Designing a minibinder against dihydroneopterin aldolase

A phenylalanine at the end of a helix marks this site on bacterial dihydroneopterin aldolase, an enzyme of folate biosynthesis. The binder is a 63-residue miniprotein with three helices. All structures and binding outcomes here are computed predictions, with no measurements behind them.

Target sequence: MTKGIPPSSVRADDLSSDEIVIENLLVDTHIGVLDSEKGRTQKVCFNVSIRTVPGYAETVRDTGAYVSYADTVLFIEEKARFGAHVELVETWAEDVAAFVLRNPLAEEVSVRVTKSEIFQNAQGVGISIRRRRTAP

Starting binder sequence: QSEEEMRKLMQEFMRLLDELAERDPGDSGKFYSILFAGRRAGEEAHAKAAQILIEAIKEILAQ

In silico complex, binder last:
């Protein structure tokens, strides 16, 4: 190690892990590949965690721009209420992640989408994904 | 404004917005924000916002 190397490889603002969360949003959803799942809804549970960019609080203060958890809830509810049947929980998770990451203040999103009614002894089965904003 | 009419309207909005997002990802987020502002104002405003947004997106896509 030389004197020219920074004292730490992690900047102070890189340690920010502030997250905006949506917990256990339960929504009647047209989902599934099985014939028995077509033509009806089932309870799907959404968990979304949004990591904001470094310096988020300062950006909100300076510009008024922010990451809206309400918009994410409304997106999920609108898509479930009005959208076409979605076969895979993976598709749902990717769609939610893509919506969240349109906001430049959202750096990373974790989305969990679980069917709650599939197995008697499981609270839910499904997918959890993590997606990070990529530079354009 | 029946539930079926609203469903068709929202599916058209979502379809067109997905098409726009393929062309220009940076523009699509604001249309959802406008739609949701209409929804907060009531069911009639929700439908009106969707209709206006559908026409706006169609004009953009036609260029």
């Amino acid at each position: 190690m030389t004197k020219g190397i920074p004292p730490s490889s992690v900047r102070a603002d890189d340690l920010s892990s502030d997250e905006i969360v949506i917990e256990n949003l339960l929504v009647d959803t047209h989902i599934g590949v099985l014939d028995s799942e077509k033509g009806r809804t089932q309870k799907v549970c959404f968990n979304v965690s949004i990591r904001t960019v470094p310096g988020y609080a300062e950006t909100v203060r300076d510009t008024g721009a922010y990451v809206s958890y309400a918009d994410t809830v409304l997106f999920i509810e609108e898509k479930a209420r009005f959208g076409a049947h979605v076969e895979l929980v993976e598709t749902w998770a990717e769609d939610v992640a893509a919506f969240v990451l349109r906001n430049p203040l959202a750096e990373e999103v974790s989305v969990r989408v679980t069917k709650s009614e599939i197995f008697q002894n499981a609270q839910g089965v499904g997918i959890s994904i993590r997606r990070r904003r990529t530079a354009p | 404004q029946s539930e079926e009419e609203m469903r068709k309207l929202m599916q058209e909005f979502m379809r067109l917005l997905d098409e726009l997002a393929e062309r220009d990802p940076g523009d699509s987020g604001k249309f959802y924000s406008i739609l949701f502002a209409g929804r907060r104002a009531g069911e009639e405003a929700h439908a009106k916002a969707a209709q206006i947004l559908i026409e706006a997106i169609k004009e953009i896509l036609a260029q």

That phenylalanine is target F82, and binder M6, R7, M10 and M14 gather around it from helix 1. Binder helix 2 lies along target D71, L74, F75 and E78, while helix 3 makes polar contacts with target E78 and R81. Each variant is made from the best design so far, called the current lead, and compared with it. Mutations always refer to the binder.

1. Predicted affinity following M6Y/Y32S turns out lower. In the starting design, binder M6 rests against target F82, and binder Y32 lies against target F75 and F99. The variant cannot be placed reliably on the target, so its contacts are unknown. Serine removes an aromatic surface, while tyrosine replaces a flexible chain with a rigid ring, and either could be responsible. The starting design remains the current lead.

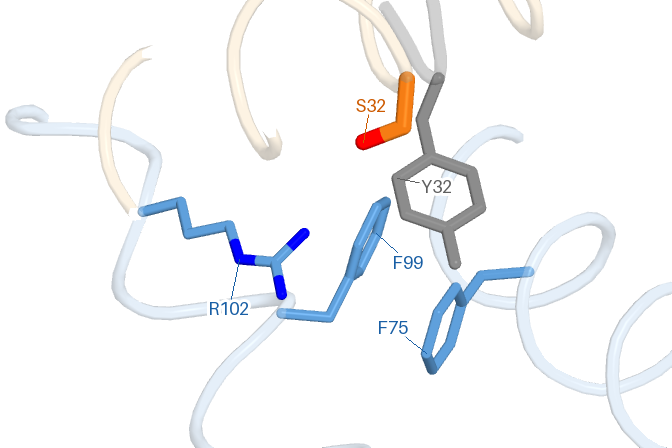
Y32S with target F75, F99 and R102, showing the old side chain in gray, the new one in orange and target residues in blue. The close-ups each come from a single predicted structure, whose polar contacts are dashed; a bond that most other predictions lack is treated as absent in the text.

2. In terms of predicted binding, M14F leaves the binder on par with the current lead. The methionine touches target F82, whereas the phenylalanine settles against target F75, E78 and K79. One set of packing contacts seems to be exchanged for another of similar worth, so reaching more residues need not help. The mutation is not kept.

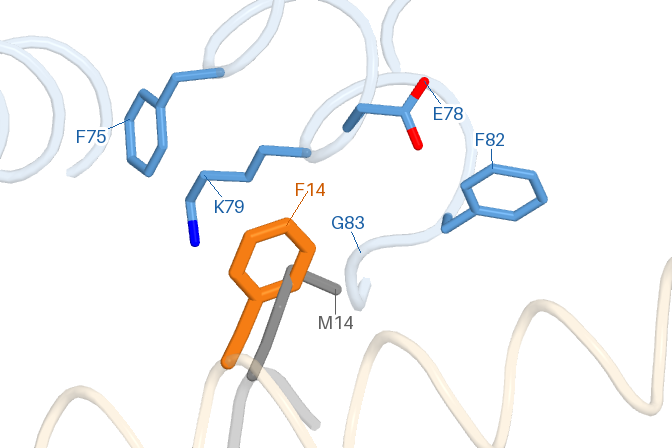
M14F with target F75, E78, K79, F82 and G83.

3. Introducing R39W decreases the binder's predicted affinity. Binder R39, in helix 2, lies against target L74 and E78 and forms a salt bridge with the latter. With tryptophan, no dependable binding arrangement emerges. Either the lost charge or the bulky ring could be the cause, and this variant alone cannot separate them. R39 stays.

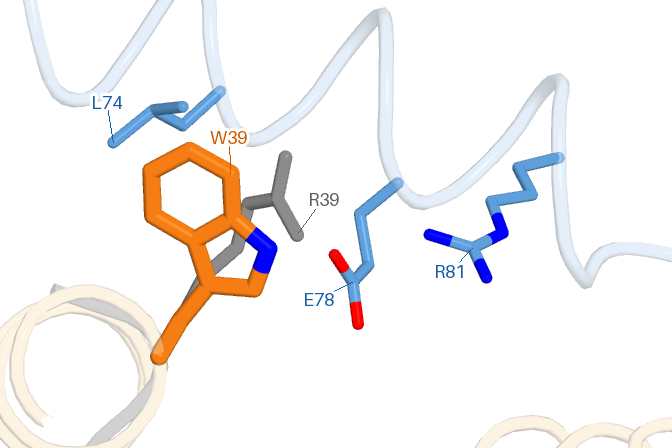
R39W with target L74, E78 and R81.

4. Modelled engagement of the target wanes with Y32V. Binder Y32 reaches from helix 2 to target F75 and F99, but the valine variant has no well-defined position on the target. Valine is hydrophobic, yet it is probably too short to meet those rings, and its branched shape suits helices poorly. The tyrosine is retained.

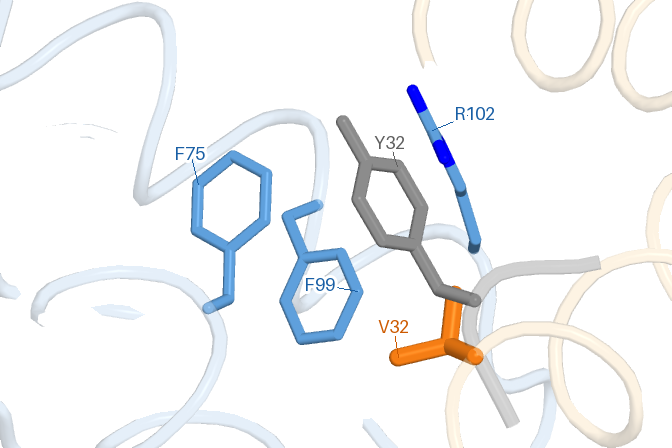
Y32V with target F75, F99 and R102.

5. The effect of M14L/F36S on predicted binding is a reduction. In the current lead, binder M14 meets target F82, and binder F36 nestles among target D71, L74, F75 and E78. The variant's placement is too uncertain to show new contacts. Replacing a central aromatic ring with a small polar group is the more drastic change, but leucine may share the blame. Neither is kept.

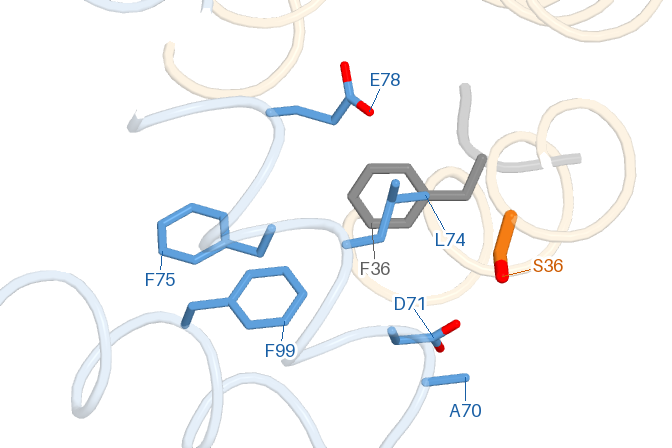
F36S with target A70, D71, L74, F75, E78 and F99.

6. Computed affinity following D27L turns out far higher. Neither aspartate nor leucine at this helix 2 position keeps a contact with the target. Elsewhere, binder A21 and P25 come to rest against target R102, while binder R40 loses its salt bridge to target D71. The effect therefore looks indirect. Leucine favors helices more than aspartate does, and it may steady the start of helix 2 near target R102. This variant becomes the current lead.

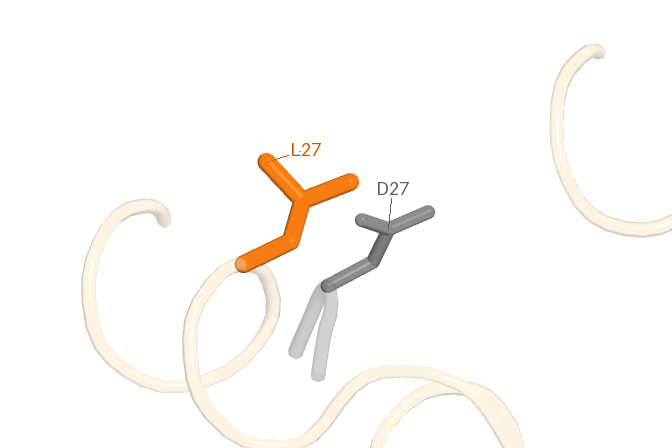
D27L, with no target residue near enough to be drawn.

7. In terms of binding the target, M14F/R39F is predicted to make the binder far inferior to the current lead. Binder position 14 goes from touching target K79 to touching E78, K79 and G83. Binder position 39 stays against target L74 but gives up salt bridges to E77 and E78. The wider interface also shifts: binder A21 and P25 leave target R102, and binder S33 loses a hydrogen bond to target D71. New contacts from binder Q11, F36 and R40 to target G83, F99 and D71, respectively, do not compensate. M14F alone is neutral in the starting design, which casts suspicion on the ring at 39, although the combination could also be at fault. Both are dropped.

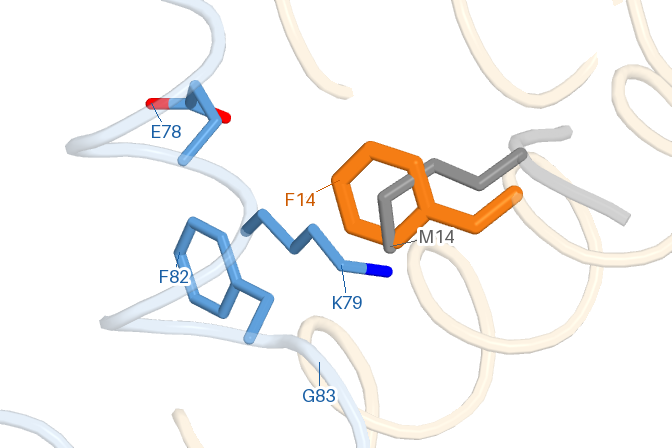
M14F with target E78, K79, F82 and G83.

8. Introducing R39A leaves predicted affinity essentially unchanged. Alanine only grazes target E78, giving up the arginine's contact with target L74 and its salt bridges to E77 and E78. Salt bridges near solvent often add little, since water already satisfies the charges. This suggests that the trouble with tryptophan, and perhaps phenylalanine, at 39 lies more in bulk than in lost charge. The current lead keeps R39.

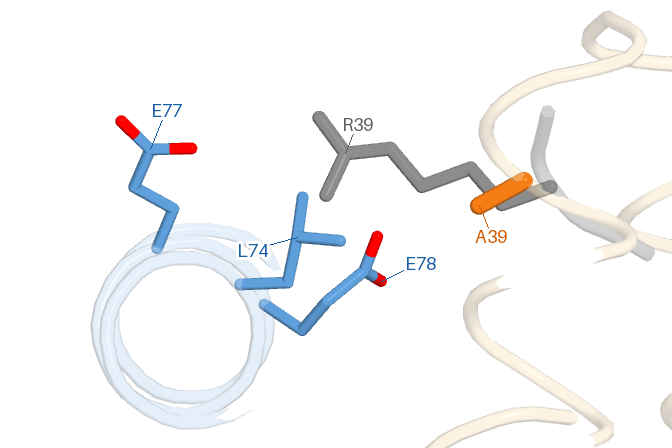
R39A with target L74, E77 and E78.

9. Predicted engagement of the target by the S33Y variant wanes sharply. Binder S33, in helix 2, forms a hydrogen bond with target D71, and the tyrosine variant yields no trustworthy complex. Both side chains carry a hydroxyl, but tyrosine holds it much farther from the backbone and probably crowds a spot sized for serine. S33 stays.

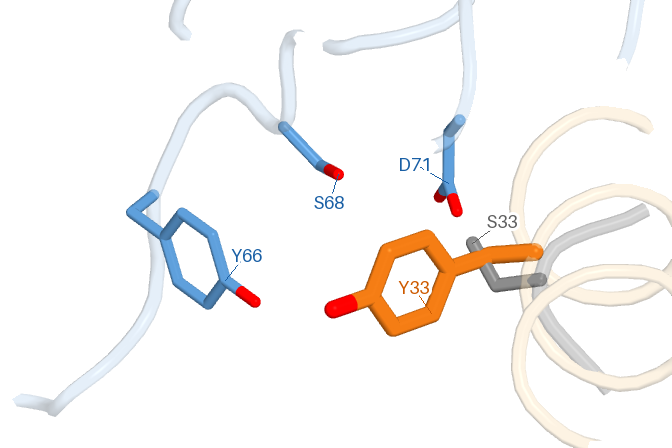
S33Y laid onto the earlier design's pose, with target Y66, S68 and D71.

10. The computed effect of E55A on binding, judged against the current lead, is neutral. This helix 3 position has no lasting contact with the target as either glutamate or alanine, so its charge appears to matter little to the interface. The mutation is not carried forward.

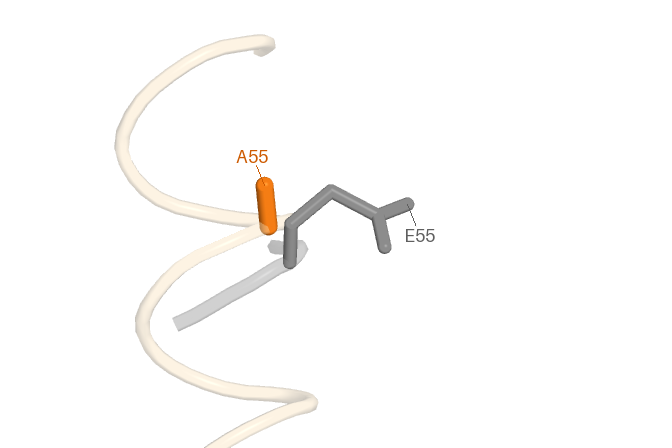
E55A, with no target residue within drawing range.

11. Predicted affinity following G26E turns out higher. The glycine, early in helix 2, only brushes target R102, whereas glutamate extends to lie against P104 in a target loop. The new contact is a packing one, with no salt bridge seen. Replacing flexible glycine may also firm up the helix. G26E joins D27L in the current lead.

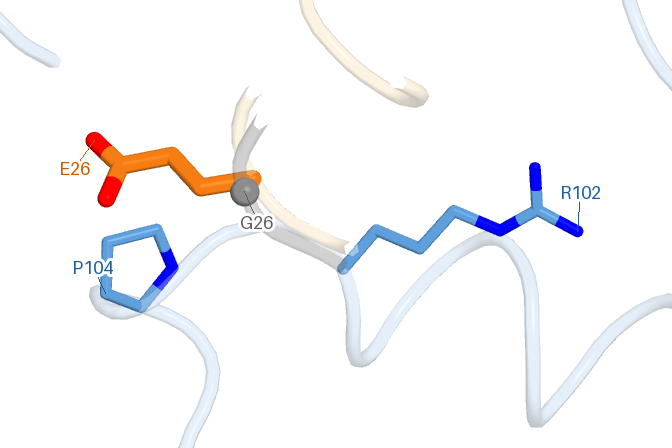
G26E with target R102 and P104.

12. For modelled binding, Y32F/R40K makes the binder far inferior to the current lead. Beforehand, binder Y32 sits against target F75 and F99, and binder R40 just skims target A70. Afterward, the complex is too uncertain to interpret. Both mutations look conservative, since one keeps the ring and the other the charge. The tyrosine hydroxyl may matter more than its contacts reveal, but lysine cannot be ruled out as a cause. Both are rejected.

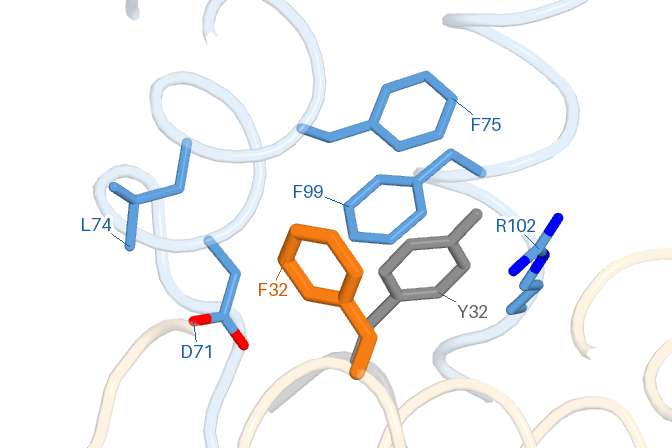
Y32F with target D71, L74, F75, F99 and R102.

13. Introducing Q1M/L17S increases the binder's predicted affinity. Binder position 1, at the chain's tip, makes no persistent target contact in either form. Position 17, in helix 1, has only a glancing contact with target R102 as leucine or serine. The contacts do not explain the gain, and neither mutation can be credited alone. Both enter the current lead.

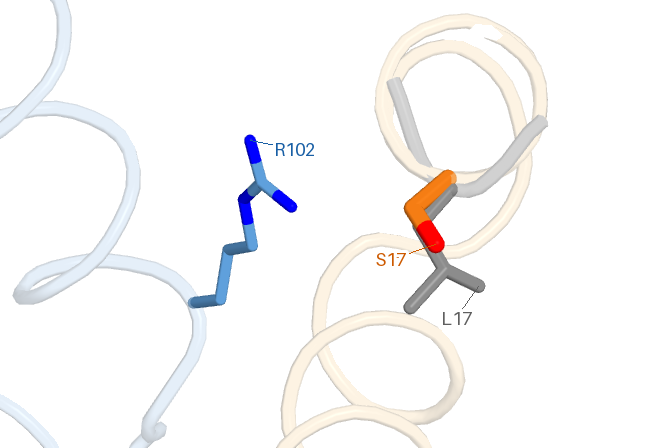
L17S with target R102.

14. Engagement of the target by the F36W/R40H variant is predicted to wane. Tryptophan keeps the contacts of binder F36 with target D71, L74, F75 and E78, and adds contact with F99 and a hydrogen bond to E78. Histidine loses the arginine's light touch on target A70 and L74, and binder R39 loses its salt bridge to target E77. The larger ring may disturb its neighbors, or the histidine may be the liability. Added contacts at one position do not guarantee a better design, and the pair is dropped.

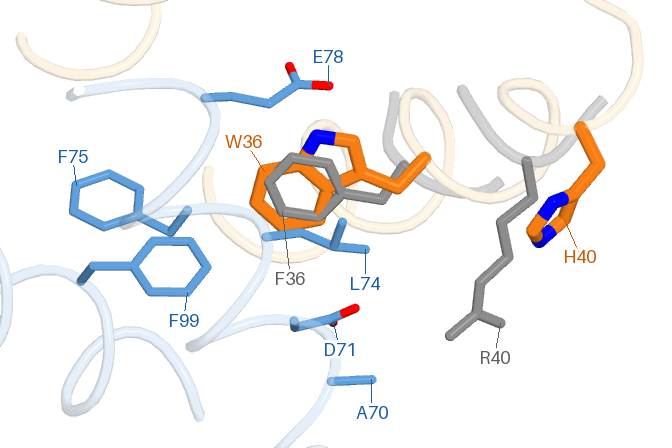
F36W/R40H with target A70, D71, L74, F75, E78 and F99.

15. The effect of D18N on predicted binding is neutral. Binder D18, in helix 1, forms a salt bridge with target R102, and asparagine replaces it with a hydrogen bond. An uncharged polar group of similar size apparently serves about as well. The current lead keeps D18.

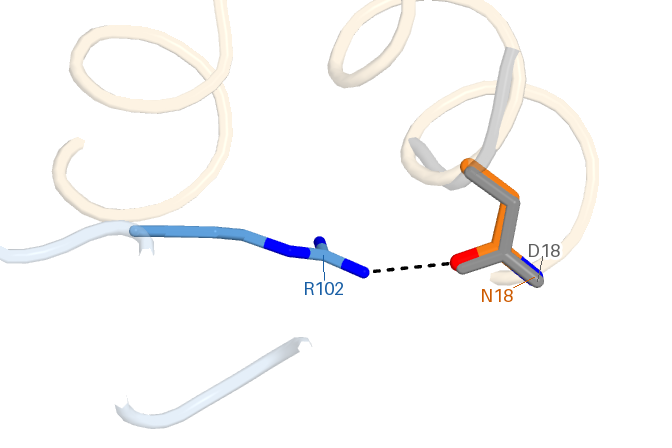
D18N with target R102.

16. Computed affinity following E3Q turns out about the same. Binder E3, early in helix 1, pairs its charge with target R81, while glutamine makes only a marginal contact there. This salt bridge seems dispensable, perhaps because binder E43 also pairs with that arginine. E3 is retained.

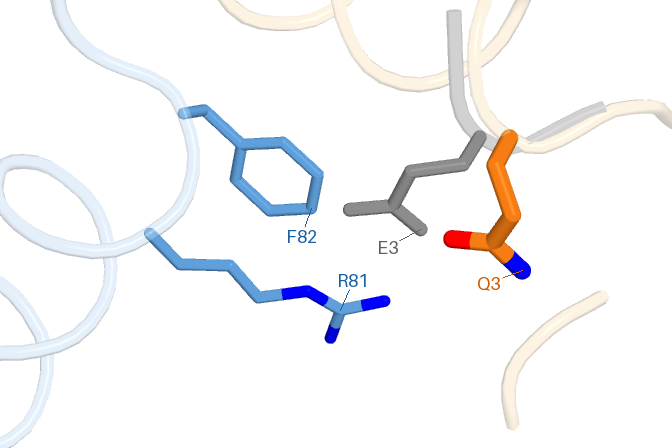
E3Q with target R81 and F82.

17. In terms of expected binding, M14I/P25E makes the binder inferior to the current lead. Binder M14 lies against target K79 and F82, but isoleucine holds no stable contact. Binder position 25 meets target R102 as either proline or glutamate, and binder R39 gains packing against target E78. The lost methionine contacts are a plausible cause, though removing proline from the start of helix 2 could also matter. Neither mutation is kept.

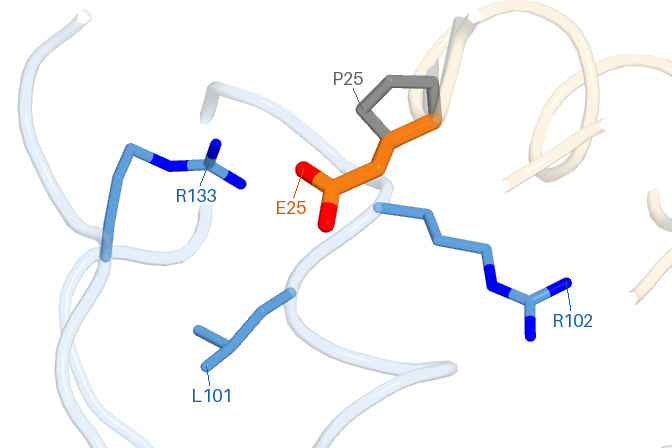
P25E with target L101, R102 and R133.

The best design overall is variant 13, which carries Q1M/L17S/G26E/D27L. It is predicted to bind far better than the starting design, and its interface is modelled with confidence.

Final binder sequence: MSEEEMRKLMQEFMRLSDELAERDPELSGKFYSILFAGRRAGEEAHAKAAQILIEAIKEILAQ

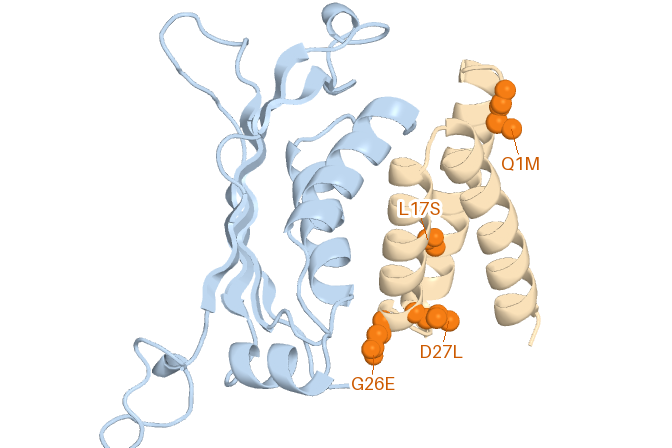
The whole final complex, with the target in pale blue, the binder in pale orange and the side chains of Q1M/L17S/G26E/D27L as orange spheres.

The predictions favor a binder that covers the target's aromatic residues. On helix 2, Y32 meets target F75 and F99, F36 sits among target D71, L74, F75 and E78, and a small S33 bonds to target D71. On helix 1, the long, flexible M6, R7, M10 and M14 surround target F82, and Q11 bonds to its backbone, although positions 7, 10 and 11 are untested. Near target R102 and P104, the predictions favor helix-forming residues early in binder helix 2: glutamate at 26 and especially leucine at 27, which needs no direct contact. M1 and S17 are favored as a pair, for reasons that remain unclear.

The salt bridges from binder positions 3, 18 and 39 can each be given up at little predicted cost. The changes to avoid are a short side chain at 32 and a bulky ring at 33 or 39. Paired mutations that replace Y32 or F36 also fare worse, even when the replacement is another aromatic, so the predictions favor leaving both as they are.